Researcher: The target is leucine-rich repeat-containing protein 40-like isoform X2, from Pectinidae: MAAEAALVAQRLQEAQENNKIELNMSDNKLSEFPEEMSEMTDIQTLDISKNQFTCLPDVVYQYSKLHRLKLDHNHISDIDVERLIQMSSLQEVDLRGNPLSPEAKCRLQESSIKVLLDRPEEGDS

The starting nanobody, numbered sequentially, is: QVQLVESGGGLVQAGGSLRLSCAASGSILSKSLTGWYRQAPGKQRELVAAIWSSGLLGYADSVKGRFTLSRDNAKNTVYLQMNSLKPEDTAVYYCNVLKRGSYWGQGTQVTVSS

Here is the predicted structure of the unmutated complex.
């Protein structure tokens, strides 16, 4: 996060000032959330696409009003699918471009959440 | 409620230095994202420098190497040391704290003459 520390700070401030329900932190080389994200409890749309996350940050599961979650184009291989499915307000998750296991993909497709995933290839079998 | 008071602005010749201060009411700065922003007439307000609660520092490219942000938790104050000032640094400088909301000071004018 050091290389993008100023840009991420500006985006977070803009979200708080202008629209507390939508936060776009895409394309910032993030691999972890700053502590300040625990204060963003009213978020309904979160975009952390095109970063370097290997897992979904735990604080995301606490966003009780979250409707749409963009996680596409990260390095996410470790996601707590059952916790994600239990988020009662969550309606859409974009997980394209992540190294998810076939088991996680299958479980997500069985949920009521609209999940965007890479199309199956022969490697999934 | 957070109150922020900026000080240290003024008129300075190009190449000179100024030190801005932002004093906060209460012990909030060690646990919050604090930033200096600036706005020149007719322009959008832009981030100059920020310090995260962790102590991580970020600078806009236009000021990197010339400005230094520091935090004194005992005095509940952040400082912006501004060296090698240029006319394009002329702006109103604002302190911002992000903690359960966004809080702004009233601003301090910095004018850099050629």
């Amino acid at each position: 996060m050091a290389a993008e520390a100023a840009l991420v700070a500006q985006r977070l401030q803009e979200a708080q000032e202008n629209n507390k329900i939508e936060l776009n932190m895409s394309d910032n080389k993030l691999s972890e959330f700053p502590e300040e994200m625990s204060e963003m409890t009213d978020i309904q749309t979160l975009d952390i696409s095109k970063n370097q996350f290997t897992c979904l940050p735990d604080v995301v599961y606490q966003y009780s009003k979250l409707h749409r979650l963009k996680l596409d184009h990260n390095h996410i291989s470790d996601i707590d699918v059952e916790r994600l499915i239990q988020m009662s307000s969550l309606q859409e998750v974009d997980l394209r471009g992540n190294p998810l296991s076939p088991e996680a993909k299958c479980r997500l497709q069985e949920s009521s959440i609209k999940v965007l995933l890479d199309r199956p290839e022969e490697g999934d079998s | 409620q957070v109150q922020l008071v900026e000080s240290g602005g003024g008129l300075v010749q190009a190449g000179g230095s100024l030190r801005l201060s932002c004093a906060a009411s209460g012990s909030i700065l060690s646990k919050s994202l604090t930033g200096w922003y600036r706005q020149a007439p007719g322009k959008q307000r832009e981030l100059v420098a920020a310090i995260w609660s962790s102590g991580l520092l970020g600078y806009a490219d236009s000021v990197k190497g010339r400005f230094t942000l520091s935090r004194d938790n005992a005095k509940n104050t952040v400082y912006l040391q501004m060296n090698s000032l240029k006319p394009e640094d002329t702006a109103v400088y604002y302190c911002n704290v992000l903690k359960r909301g966004s809080y702004w000071g009233q601003g301090t004018q910095v004018t850099v003459s050629s």

All structures and binding effects here are inferred by computation, not observed.

How would you classify the effect of the binder mutations L57M and R100H on affinity?

Modeller: Neutral, as predicted, so neither is kept. In CDR2, M57 only grazes the target, as leucine does. In CDR3, H100 gains a backbone hydrogen bond to target E39, but binder L56 loses contact with target A2, and binder S102 with target Q13.

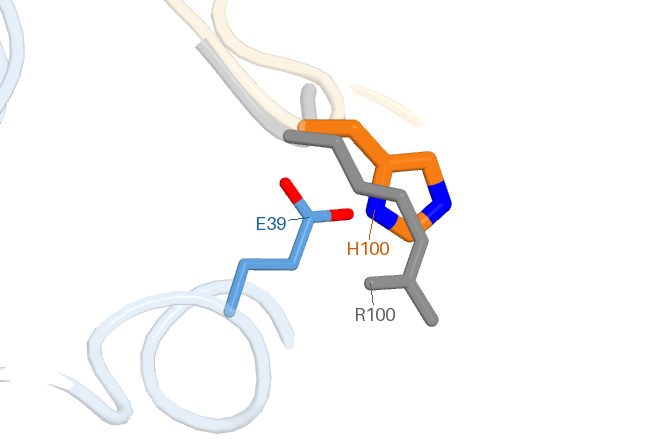
R100H beside target E39, with the old side chain gray, the new one orange and the target blue. Each close-up shows one of several predicted models, with close polar atoms joined by dashes; only those that persist from model to model count as bonds in the text.

Researcher: If we swap in S102P, does the binder hold on any differently?

Modeller: Yes, it is predicted to hold on better, and this becomes the baseline. Serine's hydrogen bonds to target Q13 and E17 go, and proline makes no stable contact here. However, binder N96 and V97 gain hydrogen bonds to target Q16, and binder L33 reaches target L12. Proline's rigidity may set CDR3 in a more suitable shape.

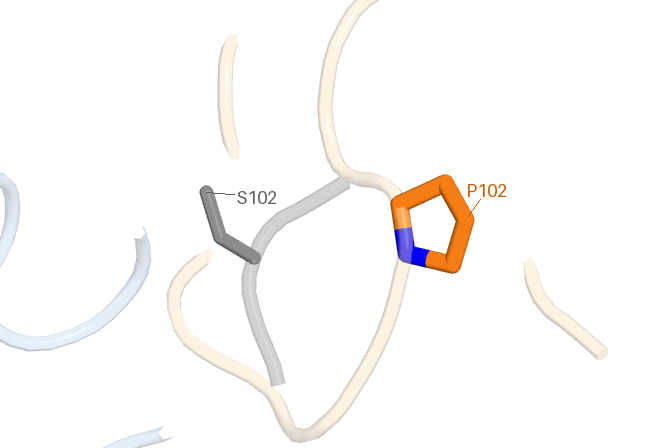
S102P, with the old binder laid onto the new pose.

Researcher: Would L33D disrupt binding?

Modeller: Yes, predicted binding is severely disrupted, and no reliable pose emerges. This CDR1 leucine rests against target A9, L12 and E36. Aspartate probably buries a charge in a greasy patch beside another acid, so leucine stays.

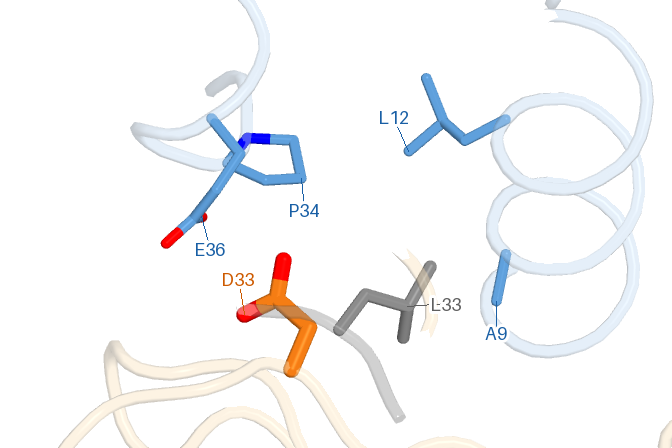
L33D among target A9, L12, P34 and E36.

Researcher: Is the effect of W52Y with L56V on affinity positive, negative, or null?

Modeller: Positive in the prediction, and both CDR2 mutations join the baseline. Tyrosine gives up tryptophan's packing against target M1, V8 and L12, keeps P34 and E36, and hydrogen-bonds to the backbone of A9 as well as A5. V56 merely brushes the target's N-terminal stretch, where leucine packs. Neither mutation can be credited alone.

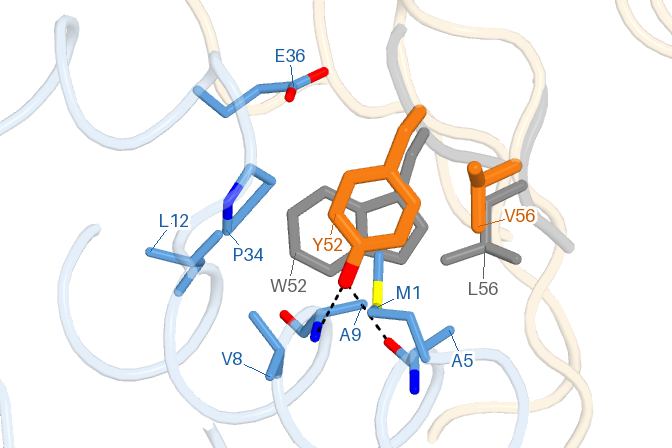
W52Y and L56V with target M1, A5, V8, A9, L12, P34 and E36.

Researcher: Is Y103F enhancing, neutral, or detrimental?

Modeller: Neutral for modelled affinity, and it is not kept. Neither ring steadily touches the target from this CDR3 position, so the hydroxyl seems dispensable.

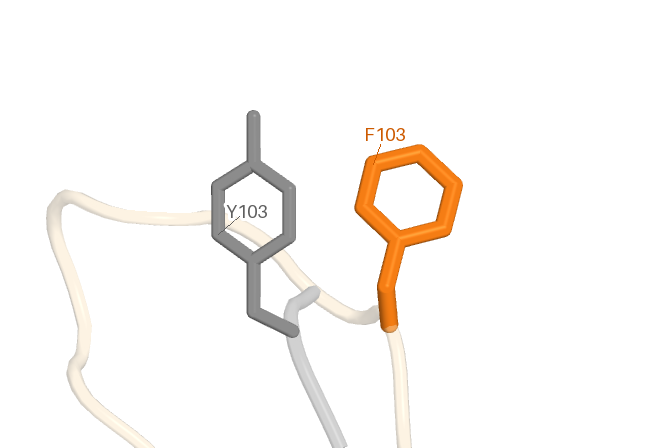
The binder's Y103F site.

Researcher: Does the N96K variant grip the target any differently?

Modeller: Yes, it is expected to lose hold badly, with no trustworthy pose. The CDR3 asparagine hydrogen-bonds to target Q16, and a longer, charged lysine probably cannot fit the same space. Asparagine stays.

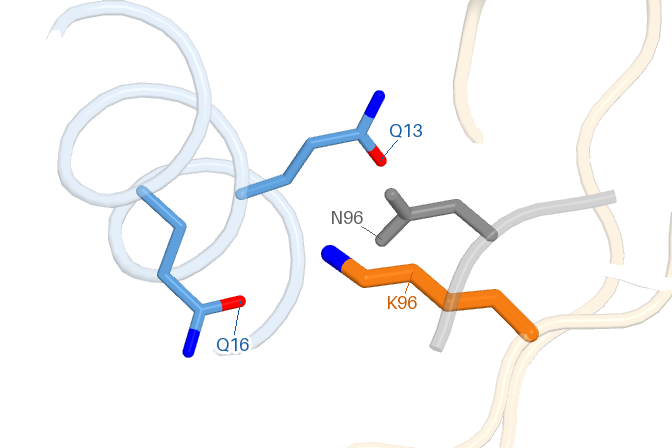
N96K near target Q13 and Q16.

Researcher: Would L33D disrupt binding on the present baseline?

Modeller: Yes, again severely, with no dependable pose predicted. Leucine still lies against target A9, L12 and E36, and the altered CDR2 apparently does nothing to accommodate a charge there.

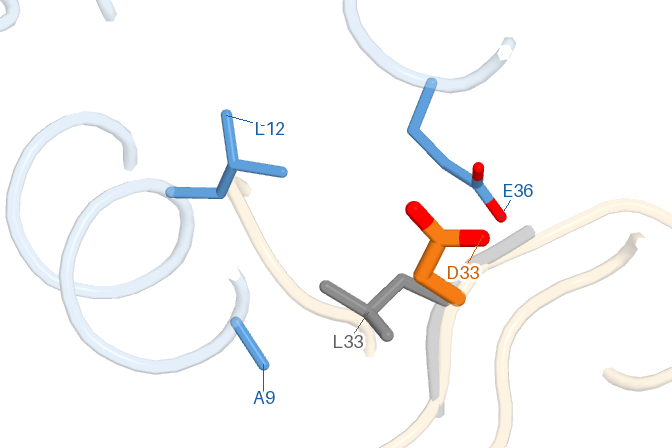
L33D laid onto the earlier design's pose, with target A9, L12 and E36.

Researcher: Is G58A positive, negative, or null for affinity?

Modeller: Null, as computed, so this CDR2 glycine remains. The added methyl packs against target A5 and A6, and binder R100 gains a backbone hydrogen bond to target E39. These extra contacts bring no evident benefit.

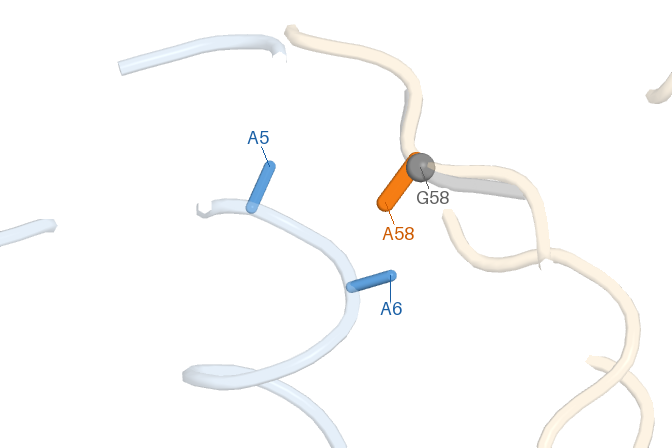
G58A beside target A5 and A6.

Researcher: How would you classify Y52H?

Modeller: Strongly detrimental to predicted binding, with no convincing placement of the binder. Tyrosine, which stays, spans target A5, P34 and E36 while bonding to the helix backbone. Since tryptophan also docks here, histidine may be too small and polar to fill the site.

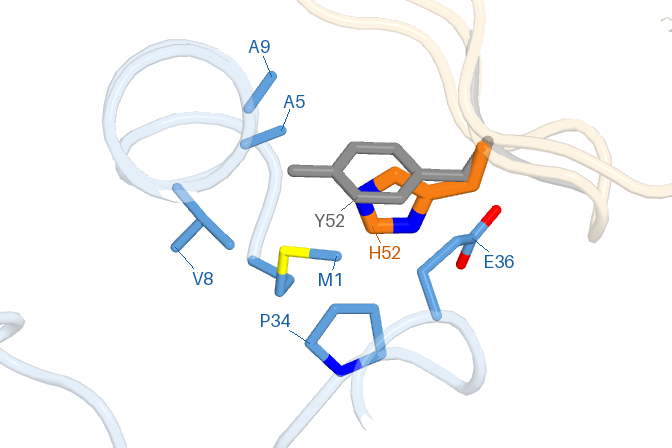
Y52H laid onto the earlier design's pose, with target M1, A5, V8, A9, P34 and E36.

Researcher: If we swap in S32R, does the hold change?

Modeller: Yes, the modelled hold weakens, so serine stays. Its hydrogen bond from CDR1 to target E39 is lost, and arginine only skims target E36. Binder L98 and P102 also lose contacts with target Q16. A positive charge near acids does not guarantee a salt bridge.

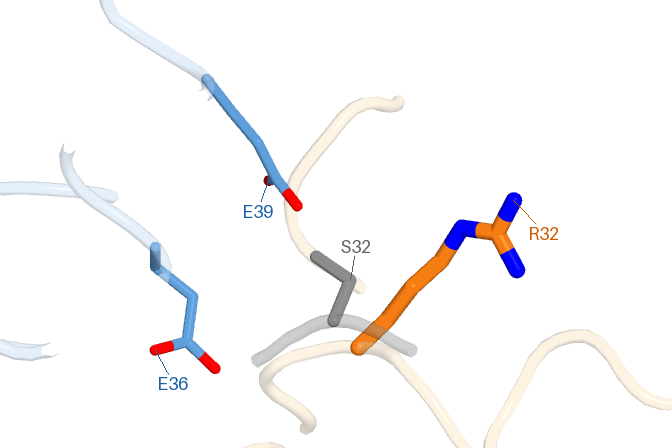
S32R with target E36 and E39.

Researcher: Would V97H disrupt binding?

Modeller: No, predicted binding looks undisturbed, and the baseline stands. Both residues bond to target Q16 through the CDR3 backbone, which probably explains why the side chain matters little.

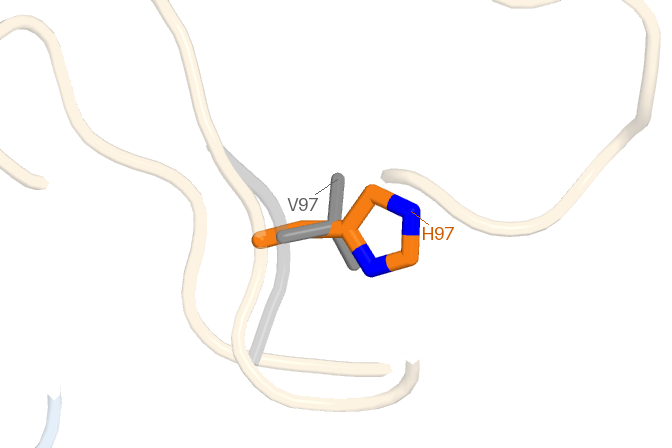
The binder's V97H site.

Researcher: Are G58Y and L98H together positive, negative, or null?

Modeller: Strongly negative for computed affinity, with no credible pose, so both are dropped. Binder L98 sits against target L12, Q16 and E36, while binder G58 lies close to target A5 and A6. Histidine could spoil the first site or tyrosine crowd the second, and this variant cannot separate the two.

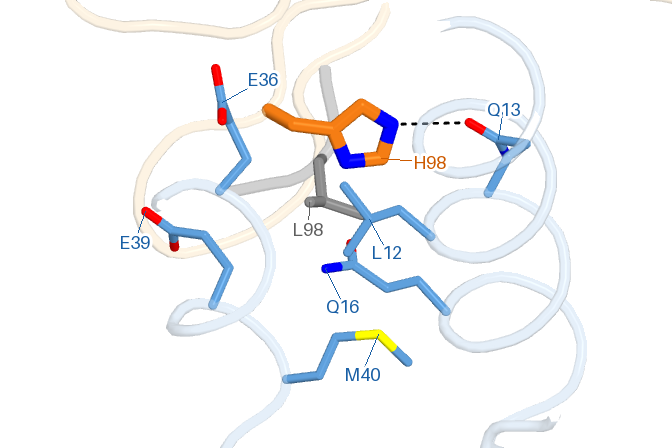
L98H among target L12, Q13, Q16, E36, E39 and M40.

Researcher: Is P102H enhancing, neutral, or detrimental?

Modeller: Detrimental to expected affinity, so proline stays. In this baseline it rests against target Q16 and E17, whereas histidine finds no lasting contact. Binder L98 also loses its backbone bond to target Q16, consistent with proline shaping the loop.

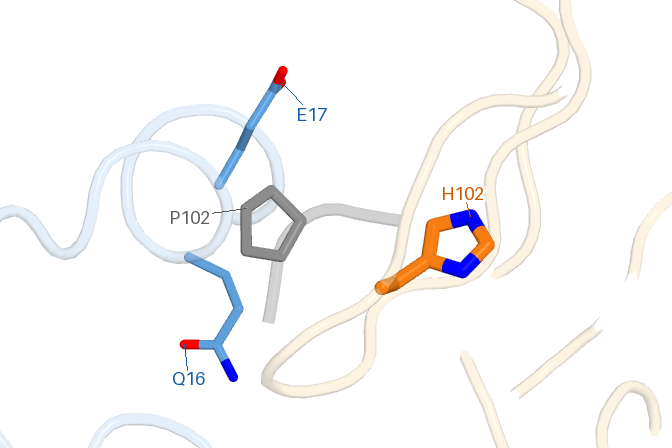
P102H beside target Q16 and E17.

Researcher: Does the binder hold on differently with L98Y?

Modeller: Yes, its predicted hold is far poorer, and no clear pose emerges. Leucine fits against target L12, Q16 and E36, where a bulky ring probably lacks room. Leucine is retained.

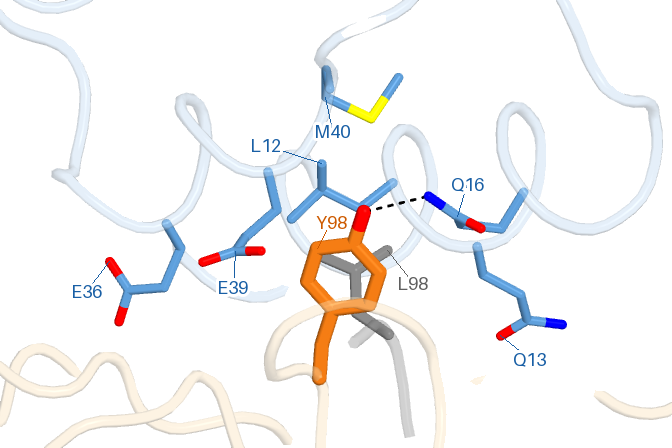
L98Y among target L12, Q13, Q16, E36, E39 and M40.

Researcher: Would L57F disrupt binding?

Modeller: No, modelled binding is about the same, and it is not kept. Binder Y52 gains contact with target V8, but phenylalanine, like methionine, only brushes target A2 and A5.

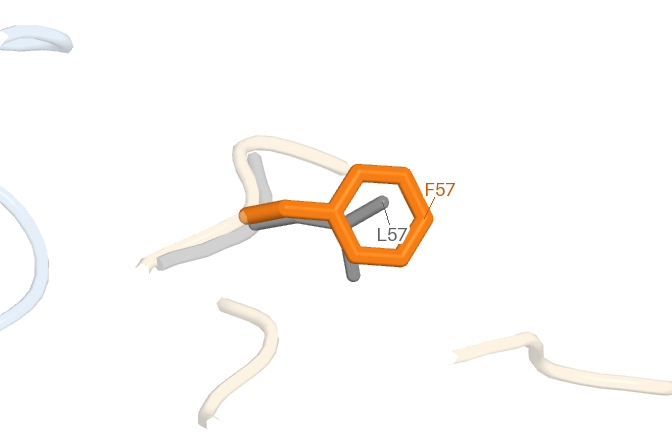
The binder's L57F site.

Researcher: Is the effect of L98I with K99N positive, negative, or null?

Modeller: Negative for predicted affinity, so neither carries forward. Isoleucine keeps target L12 but trades Q16 and E36 for Q13, and binder L33 loses target L12. Binder N99 bonds to target Q16 and E36, and binder R100 forms a salt bridge with target E39. Lost packing may outweigh these polar gains, though neither mutation is isolated.

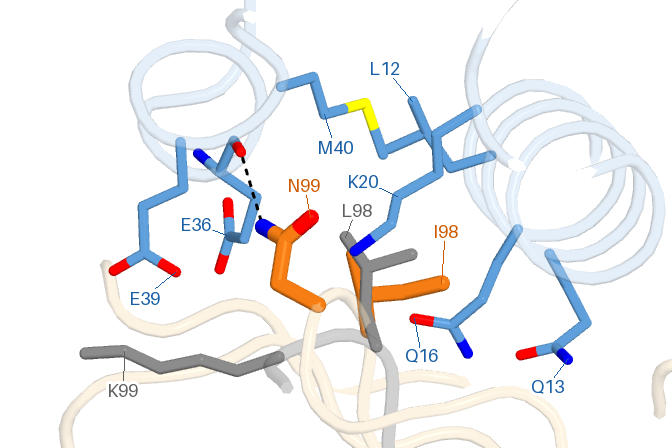
L98I and K99N with target L12, Q13, Q16, K20, E36, E39 and M40.

Researcher: How would you classify K99R?

Modeller: Enhancing for predicted affinity, and it becomes the baseline. Arginine keeps lysine's packing and backbone hydrogen bond with target E39 and adds a salt bridge to it, perhaps because its broad guanidinium group meets the carboxylate more easily. Binder Y52 also gains packing against target V8.

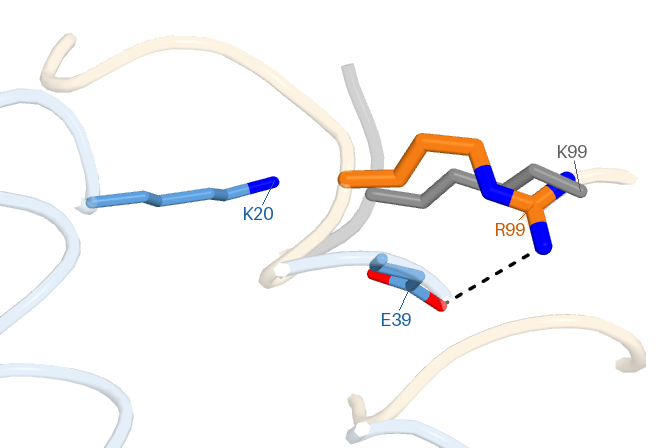
K99R with target K20 and E39.

Researcher: Which design is best overall?

Modeller: The one carrying W52Y, L56V, K99R and S102P, predicted to bind far better than the start and with a confidently modelled interface: QVQLVESGGGLVQAGGSLRLSCAASGSILSKSLTGWYRQAPGKQRELVAAIYSSGVLGYADSVKGRFTLSRDNAKNTVYLQMNSLKPEDTAVYYCNVLRRGPYWGQGTQVTVSS

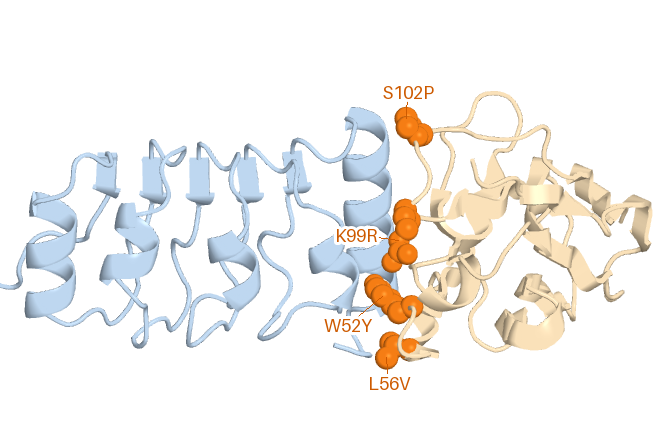
The final complex, target pale blue and binder pale orange, with side chains that differ from the start as orange spheres.

Researcher: What does this target want from a binder?

Modeller: The predictions favor leucines at binder 33 and 98, covering target L12 and E36, and a large aromatic at 52 that can hydrogen-bond to the target's helix backbone. Tyrosine there, paired with binder V56, fares best.

Around that core they favor well-placed polar groups: binder S32 and R99 at target E39, binder S53 at target E36, and binder N96 and the neighboring backbone at target Q16. Proline suits binder 102, while framework Y37 and W104 cover target Q13.

They disfavor aspartate at binder 33, histidine at 52 or 102, tyrosine at 98, and long cations at 32 or 96. Binder positions 57, 97 and 103 tolerate the replacements tried, as 58 does alanine, but offer no predicted gain.